User: The target is a phage tail assembly chaperone from Stutzerimonas.

Target sequence: MTTKKAAIDKPFNLADFFTVPVAQAGKPLPLKKPDGTETEYHLMVLGVDAPAARQALLAVQRLFRDERNDKMTDDEKQAIAERASLQYRTALVAGWNLPIEFNKEAVGDLLTNNPGLSLEIEQFSGDRTRFFASTLAA

Starting minibinder: SEELIEKFFDSIEEVEEFLKENLNDEEVEKMFEEFLEEILSSEEEIHWFLFFDFVDKVDERVGMTDDQLFELQRKALEVIDLLNRINREAAAAQ

Model: All the structures and effects I describe come from computer prediction, so real binding may differ.

User: What happens with lysine in place of the binder's Phe70 and isoleucine in place of Gln73?

Model: The pair is predicted to impair binding severely. Phe70 lies against target Arg54 and Leu57, whereas lysine only grazes target Leu58. Isoleucine still touches target Leu57 and Gln61 but cannot make glutamine's hydrogen bonds to them. A positive charge near Arg54 may be unwelcome, though the replacements' effects cannot be separated.

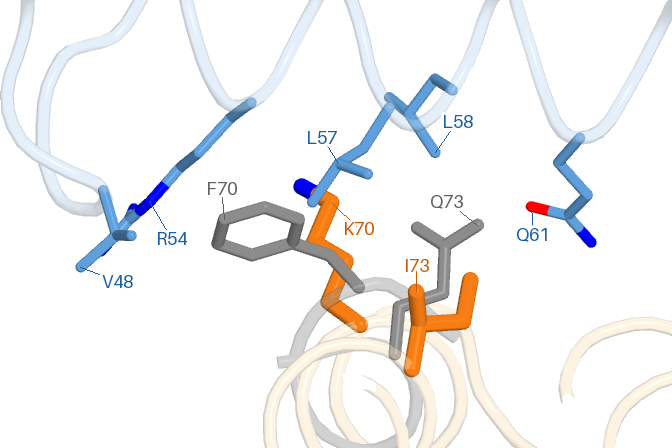
Lys70 and Ile73 near target Arg54, Leu57, Leu58 and Gln61, with old side chains gray, new ones orange and target residues blue. In every panel, a dashed line is a polar contact in that particular model; the text follows the consensus of the predictions, so the two can differ.

User: And arginine in place of Phe51, with proline in place of Asp67?

Model: This variant is predicted to impair binding. Arginine gains a salt bridge to target Glu122, where Phe51 has no stable contact, but proline gives up Asp67's bridge to target Arg54. Proline also tends to disturb helices, which might explain why binder Gln73 and Leu77, further along helix 4, lose contacts with target Leu57.

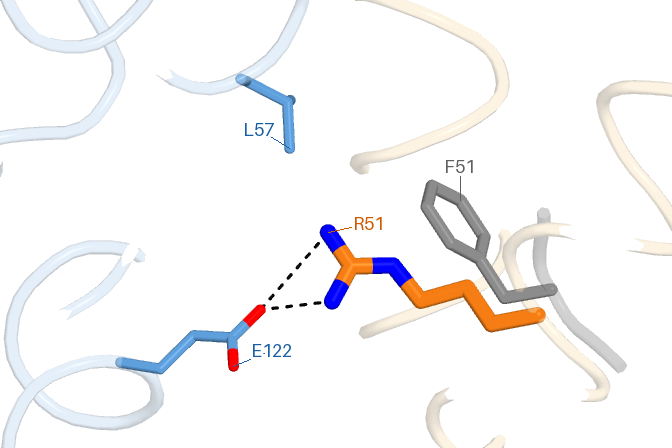
Arginine in place of Phe51, with target Leu57 and Glu122.

User: What about alanine in place of Asp66?

Model: Predicted binding is essentially unchanged, and the starting design stays. Aspartate only brushes target Arg54, and alanine just skims that residue and target Leu58, so there seems little to lose.

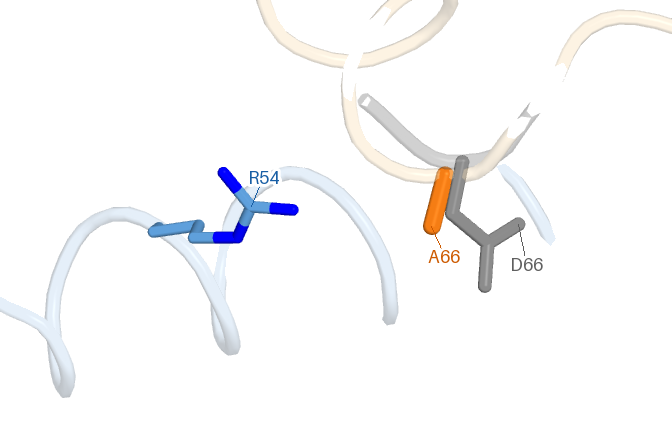
Alanine in place of Asp66, beside target Arg54.

User: How does tyrosine in place of Phe49 fare, together with alanine in place of Val55?

Model: Together they are predicted to impair binding. In helix 3, tyrosine keeps phenylalanine's contacts with target Phe64 and Lys77 but loses Ile80, while alanine scarcely reaches target Gln61, where valine rests. Either a hydroxyl in greasy surroundings or the thinner packing could be responsible.

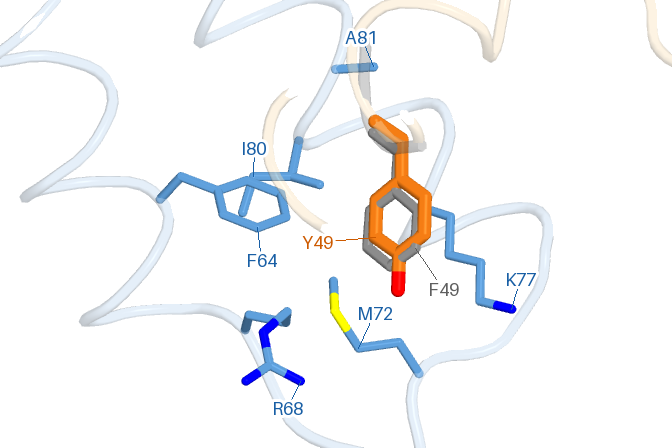
Tyrosine in place of Phe49, among target Phe64, Lys77 and Ile80.

User: Suppose we put aspartate in place of Phe70 and tyrosine in place of Gln73.

Model: That is predicted to impair binding drastically, and the binder has no reliable placement on the target. The original residues both cover target Leu57. A short charged side chain and a bulky ring may fit that patch poorly, but there are no trustworthy new contacts to judge by.

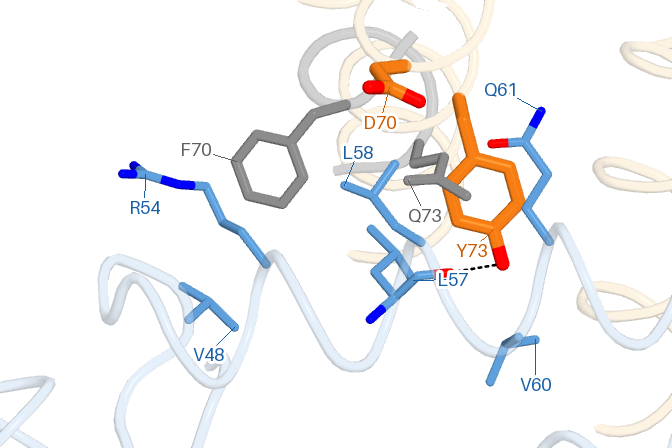
Asp70 and Tyr73, with target Arg54, Leu57 and Gln61.

User: Does valine in place of Glu45 matter?

Model: It makes no appreciable difference to predicted binding and is not kept. Valine leans on target Gln78, as glutamate does, and also reaches target Glu82. The charge here appears dispensable.

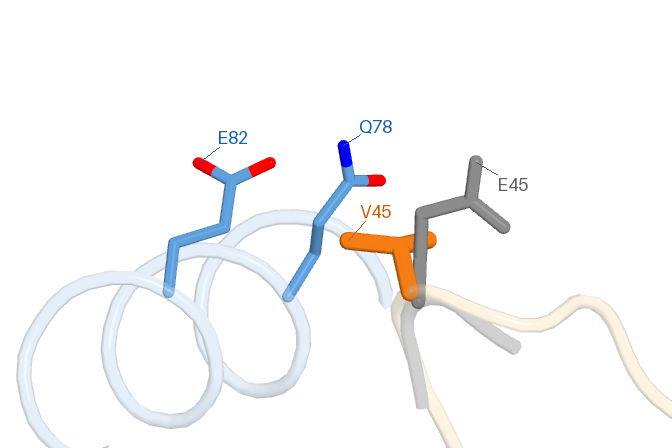
Valine in place of Glu45, beside target Gln78 and Glu82.

User: What does leucine in place of Phe49 do?

Model: Leucine is predicted to improve binding, making this the best design so far. It keeps target Phe64 and Lys77 and trades Ile80 for Gln78 and Ala81. Binder Phe52 also reaches Ala81, and binder Asp66 pairs with target Arg62, although binder Asp53 loses its bridge to target Arg68. The smaller, still hydrophobic side chain probably lets helix 3 settle more comfortably.

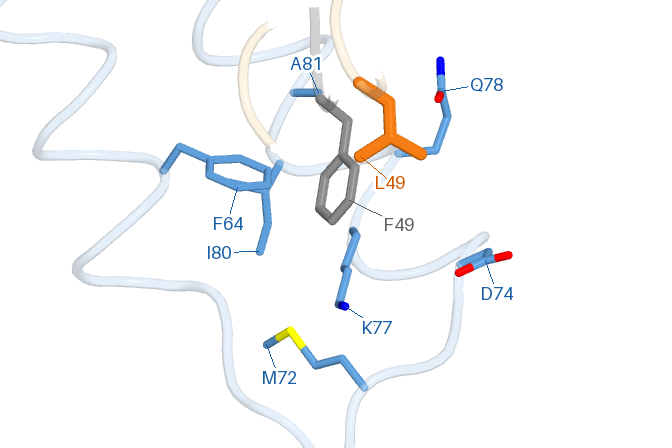
Leucine in place of Phe49, among target Phe64, Lys77, Gln78 and Ala81.

User: From there, what about glutamate in place of Phe70 and leucine in place of Gln73?

Model: Predicted binding holds about level, so neither is adopted. Glutamate gives up the ring's contacts with target Leu57 and Leu58 but forms a salt bridge with target Arg54, which binder Asp67 loses. Leucine lacks glutamine's hydrogen bonds but covers target Leu57, Leu58 and Gln61. The pair seems to redistribute the same jobs, so an aromatic ring at 70 is not indispensable.

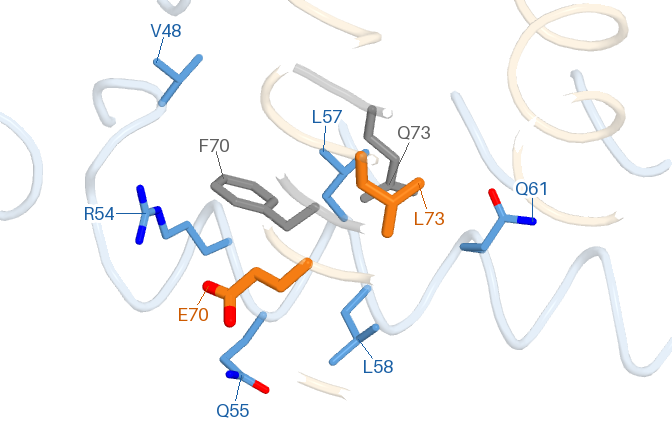
Glu70 and Leu73, with target Arg54, Leu57, Leu58 and Gln61.

User: And aspartate in place of Val55?

Model: This replacement is predicted to impair binding sharply, leaving no dependable model of the complex. Valine sits against target Gln61. Aspartate probably pays heavily for shedding water there, and it adds charge to an already acidic stretch of the binder.

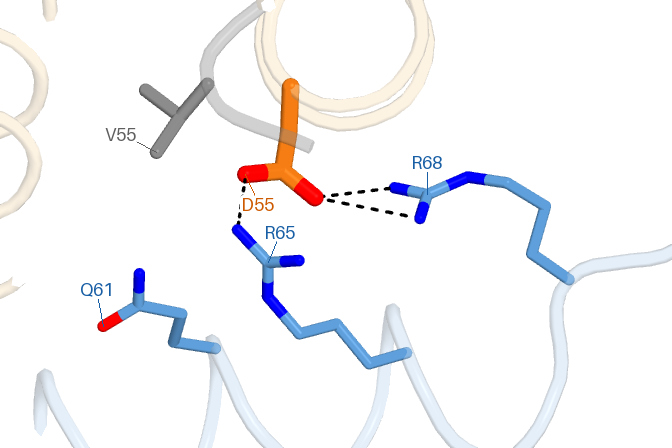
Aspartate in place of Val55, with target Gln61, Arg65 and Arg68.

User: What comes of glutamate in place of Trp48 and asparagine in place of Phe51?

Model: The combination is predicted to impair binding. Tryptophan spans target Ser85, Tyr88 and Glu122. Glutamate keeps only Ser85 of these and bridges to target Arg89, but sits near the like charge of target Glu82. Asparagine loses Phe51's faint touch on target Gln61. Removing tryptophan's broad surface is the likelier cause, though it is not tested alone.

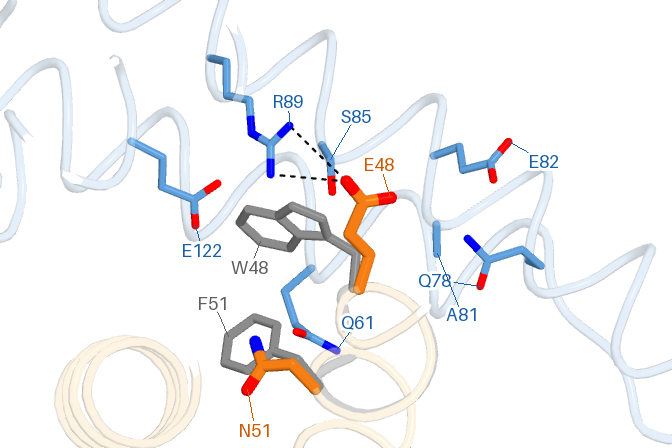
Glu48 and Asn51, with target Gln61, Glu82, Ser85, Arg89 and Glu122.

User: How about lysine in place of Asp59, with leucine in place of Asp67?

Model: These too are predicted to impair binding. The aspartates pair with target Arg65 and Arg54 respectively, and neither new residue finds a lasting partner. Binder Asp56 and Asp66 also lose bridges, to target Arg65 and Arg62. This arginine-rich face probably prefers an acidic binder.

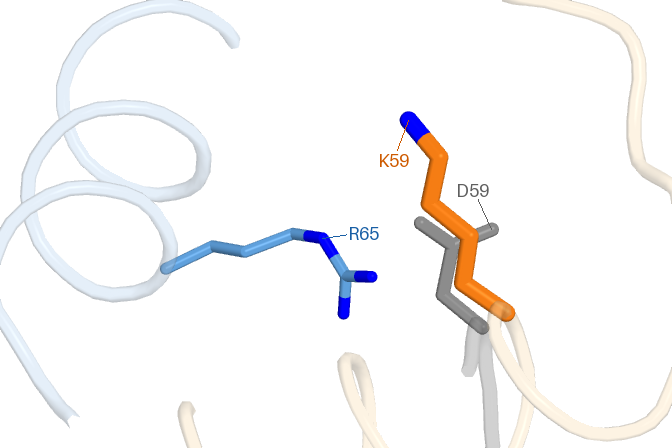
Lysine in place of Asp59, near target Arg65.

User: What if the binder has aspartate in place of Leu77?

Model: It is predicted to impair binding. Leucine rests on target Leu57, while aspartate abandons that contact and lies close to target Glu122. Lost hydrophobic packing and charge repulsion plausibly both contribute.

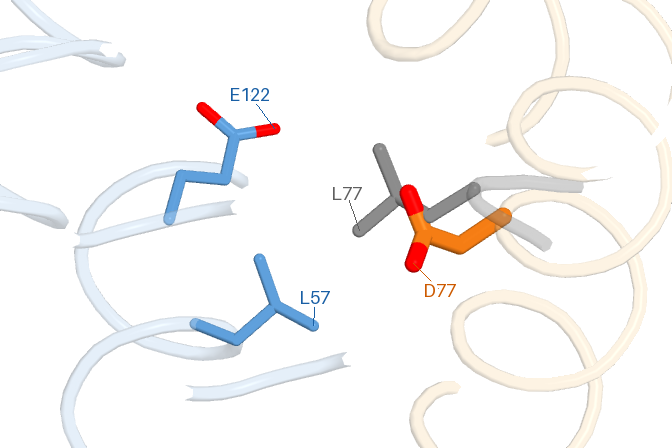
Aspartate in place of Leu77, with target Leu57 and Glu122.

User: And leucine in place of Phe52, plus tryptophan in place of Phe70?

Model: This pair is predicted to improve binding and joins Leu49 in the best design so far. Leu52 keeps contact with target Gln61, Phe64 and Ala81, including the backbone hydrogen bond to Gln61. It releases target Val60 and Ala84, which binder Trp48 takes up. Trp70 covers target Arg54, Leu57 and Leu58, as phenylalanine does, but with a broader ring. Extra room for Trp48 or fuller coverage at 70 could explain the gain, and neither replacement can be credited alone.

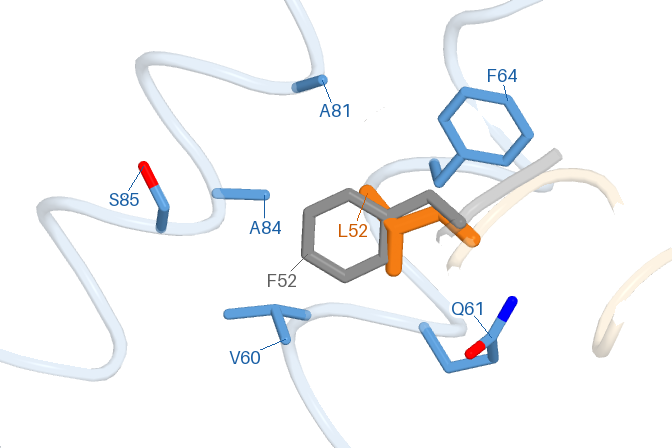
Leucine in place of Phe52, among target Val60, Gln61, Phe64, Ala81 and Ala84.

User: On that design, what does glutamine in place of Asp56 do?

Model: Predicted binding stays much the same, so aspartate remains. Glutamine still lies against target Phe64 and Arg65 but forfeits the salt bridges to Arg65 and Arg68, and binder Asp59 loses its bridge too. These pairings may be worth little because water competes for them.

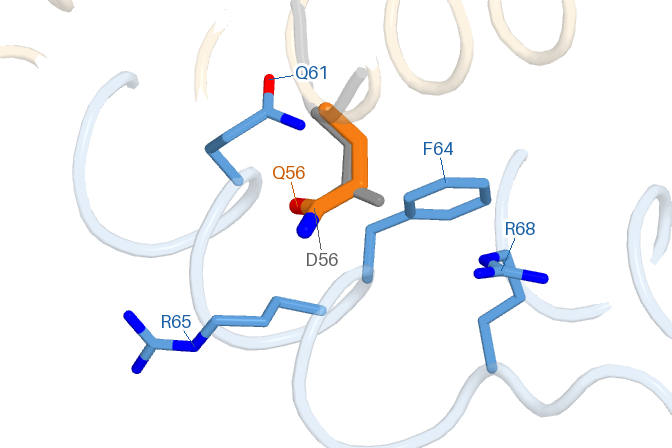
Glutamine in place of Asp56, with target Phe64, Arg65 and Arg68.

User: What about leucine in place of Gln73 by itself?

Model: The prediction is neutral, and glutamine stays. Hydrogen bonds to target Gln61 and the Leu57 backbone give way to packing across target Leu57, Leu58 and Gln61. The added hydrophobic contact apparently compensates.

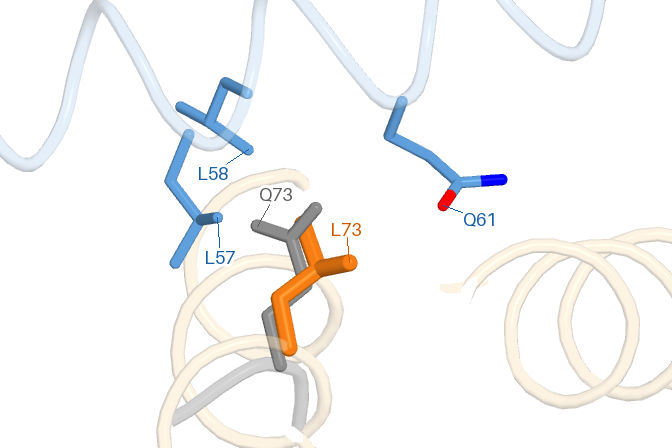
Leucine in place of Gln73, with target Leu57, Leu58 and Gln61.

User: And threonine in place of Val55, with tyrosine in place of Asp56?

Model: There is no clear shift in predicted binding, and neither is carried forward. Threonine, shaped much like valine, hydrogen bonds to target Gln61 where valine packs. Tyrosine replaces aspartate's salt bridges with a hydrogen bond to target Arg68, and lies along target Phe64, Arg65 and Arg68. Position 55 thus seems to accept some polarity without charge.

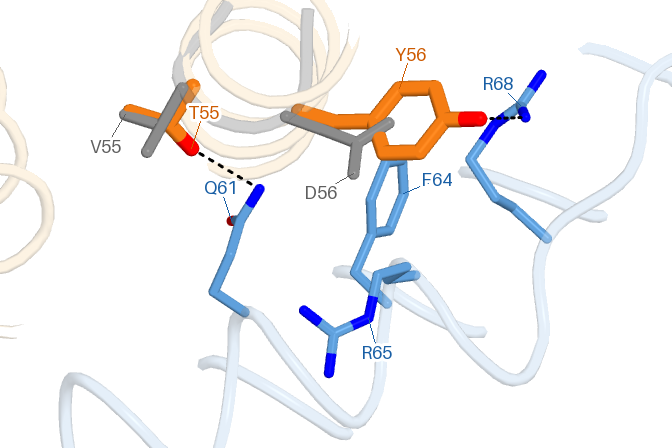
Thr55 and Tyr56, with target Gln61, Phe64, Arg65 and Arg68.

User: What follows from aspartate in place of Leu69 and leucine in place of Arg88?

Model: They are predicted to impair binding greatly. Leu69 nestles against target Leu58 and Gln61, whereas aspartate makes no consistent contact. Position 88 only grazes target Leu119 with either side chain. That points toward the loss of Leu69, without isolating it.

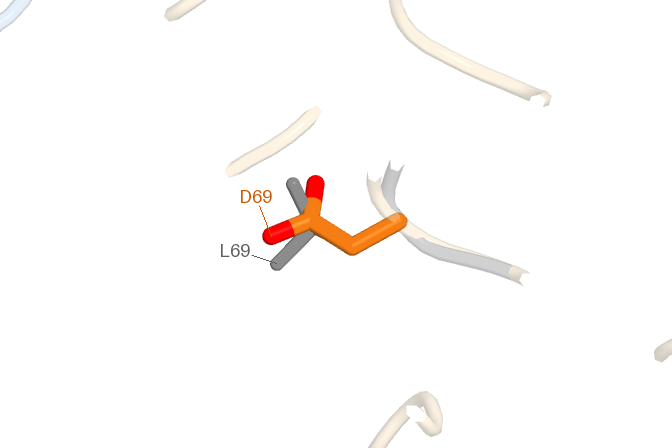
Aspartate in place of Leu69, with the old binder overlaid on the new pose and no target residue near enough to draw.

User: How does asparagine in place of Asp59 fare?

Model: Predicted binding barely moves, and the variant is set aside. The salt bridge to target Arg65 disappears with nothing replacing it. The earlier setback with Lys59 and Leu67 therefore probably reflects the positive charge, the change at 67, or both.

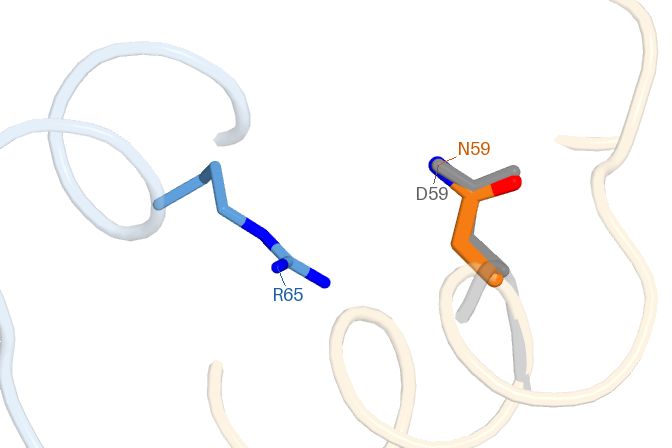
Asparagine in place of Asp59, near target Arg65.

User: And asparagine in place of Asp53?

Model: Binding is predicted to be about equal, so aspartate is retained. Both side chains touch target Phe64, a contact that needs no charge.

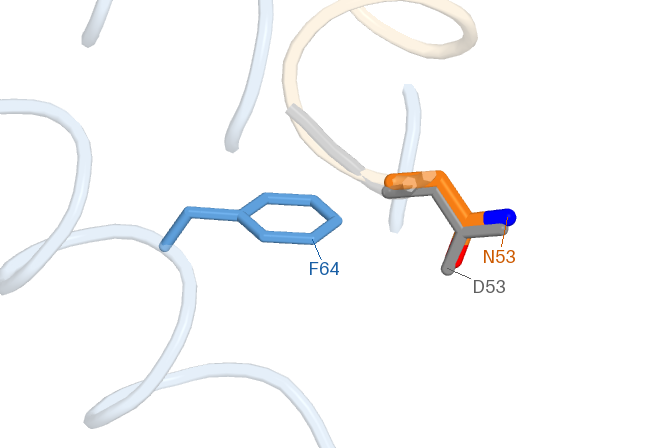
Asparagine in place of Asp53, beside target Phe64.

User: Which design comes out best overall?

Model: The one with leucine in place of Phe49, leucine in place of Phe52 and tryptophan in place of Phe70. It is predicted to bind far better than the start, with a confidently modelled interface.

Final sequence: SEELIEKFFDSIEEVEEFLKENLNDEEVEKMFEEFLEEILSSEEEIHWLLFLDFVDKVDERVGMTDDQLWELQRKALEVIDLLNRINREAAAAQ

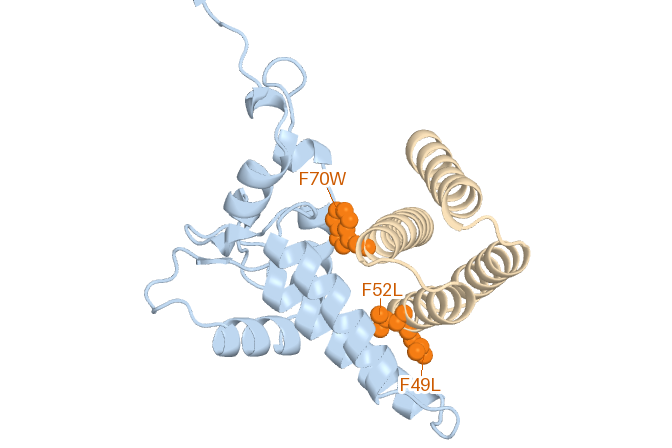
The whole final complex, with the target pale blue, the binder pale orange and side chains that differ from the start as orange spheres.

User: So what does this target want from a binder?

Model: The predictions favor hydrophobic packing from helices 3 and 4. On the binder's helix 3, they favor leucine at 49 against target Phe64, Lys77 and Ala81, and a broad tryptophan at 48 reaching target Val60, Ala84 and Tyr88. Leucine suits 52, at least when paired with Trp70. Position 55 appears to need a compact, uncharged residue, valine or threonine, against target Gln61.

On helix 4, the favored arrangement has leucines at 69 and 77, tryptophan at 70 and glutamine or leucine at 73, together covering target Leu57, Leu58 and Gln61. An acidic partner for target Arg54, normally binder Asp67, also seems useful. Binder positions 45, 53, 56, 59 and 66 each tolerate losing their charge.

The predictions argue most directly against aspartate at 55 or 77. With less certainty, because these come in pairs, they also discourage acids at 48 or 69, lysine at 59 or 70, proline or leucine at 67, and aspartate at 70 combined with tyrosine at 73.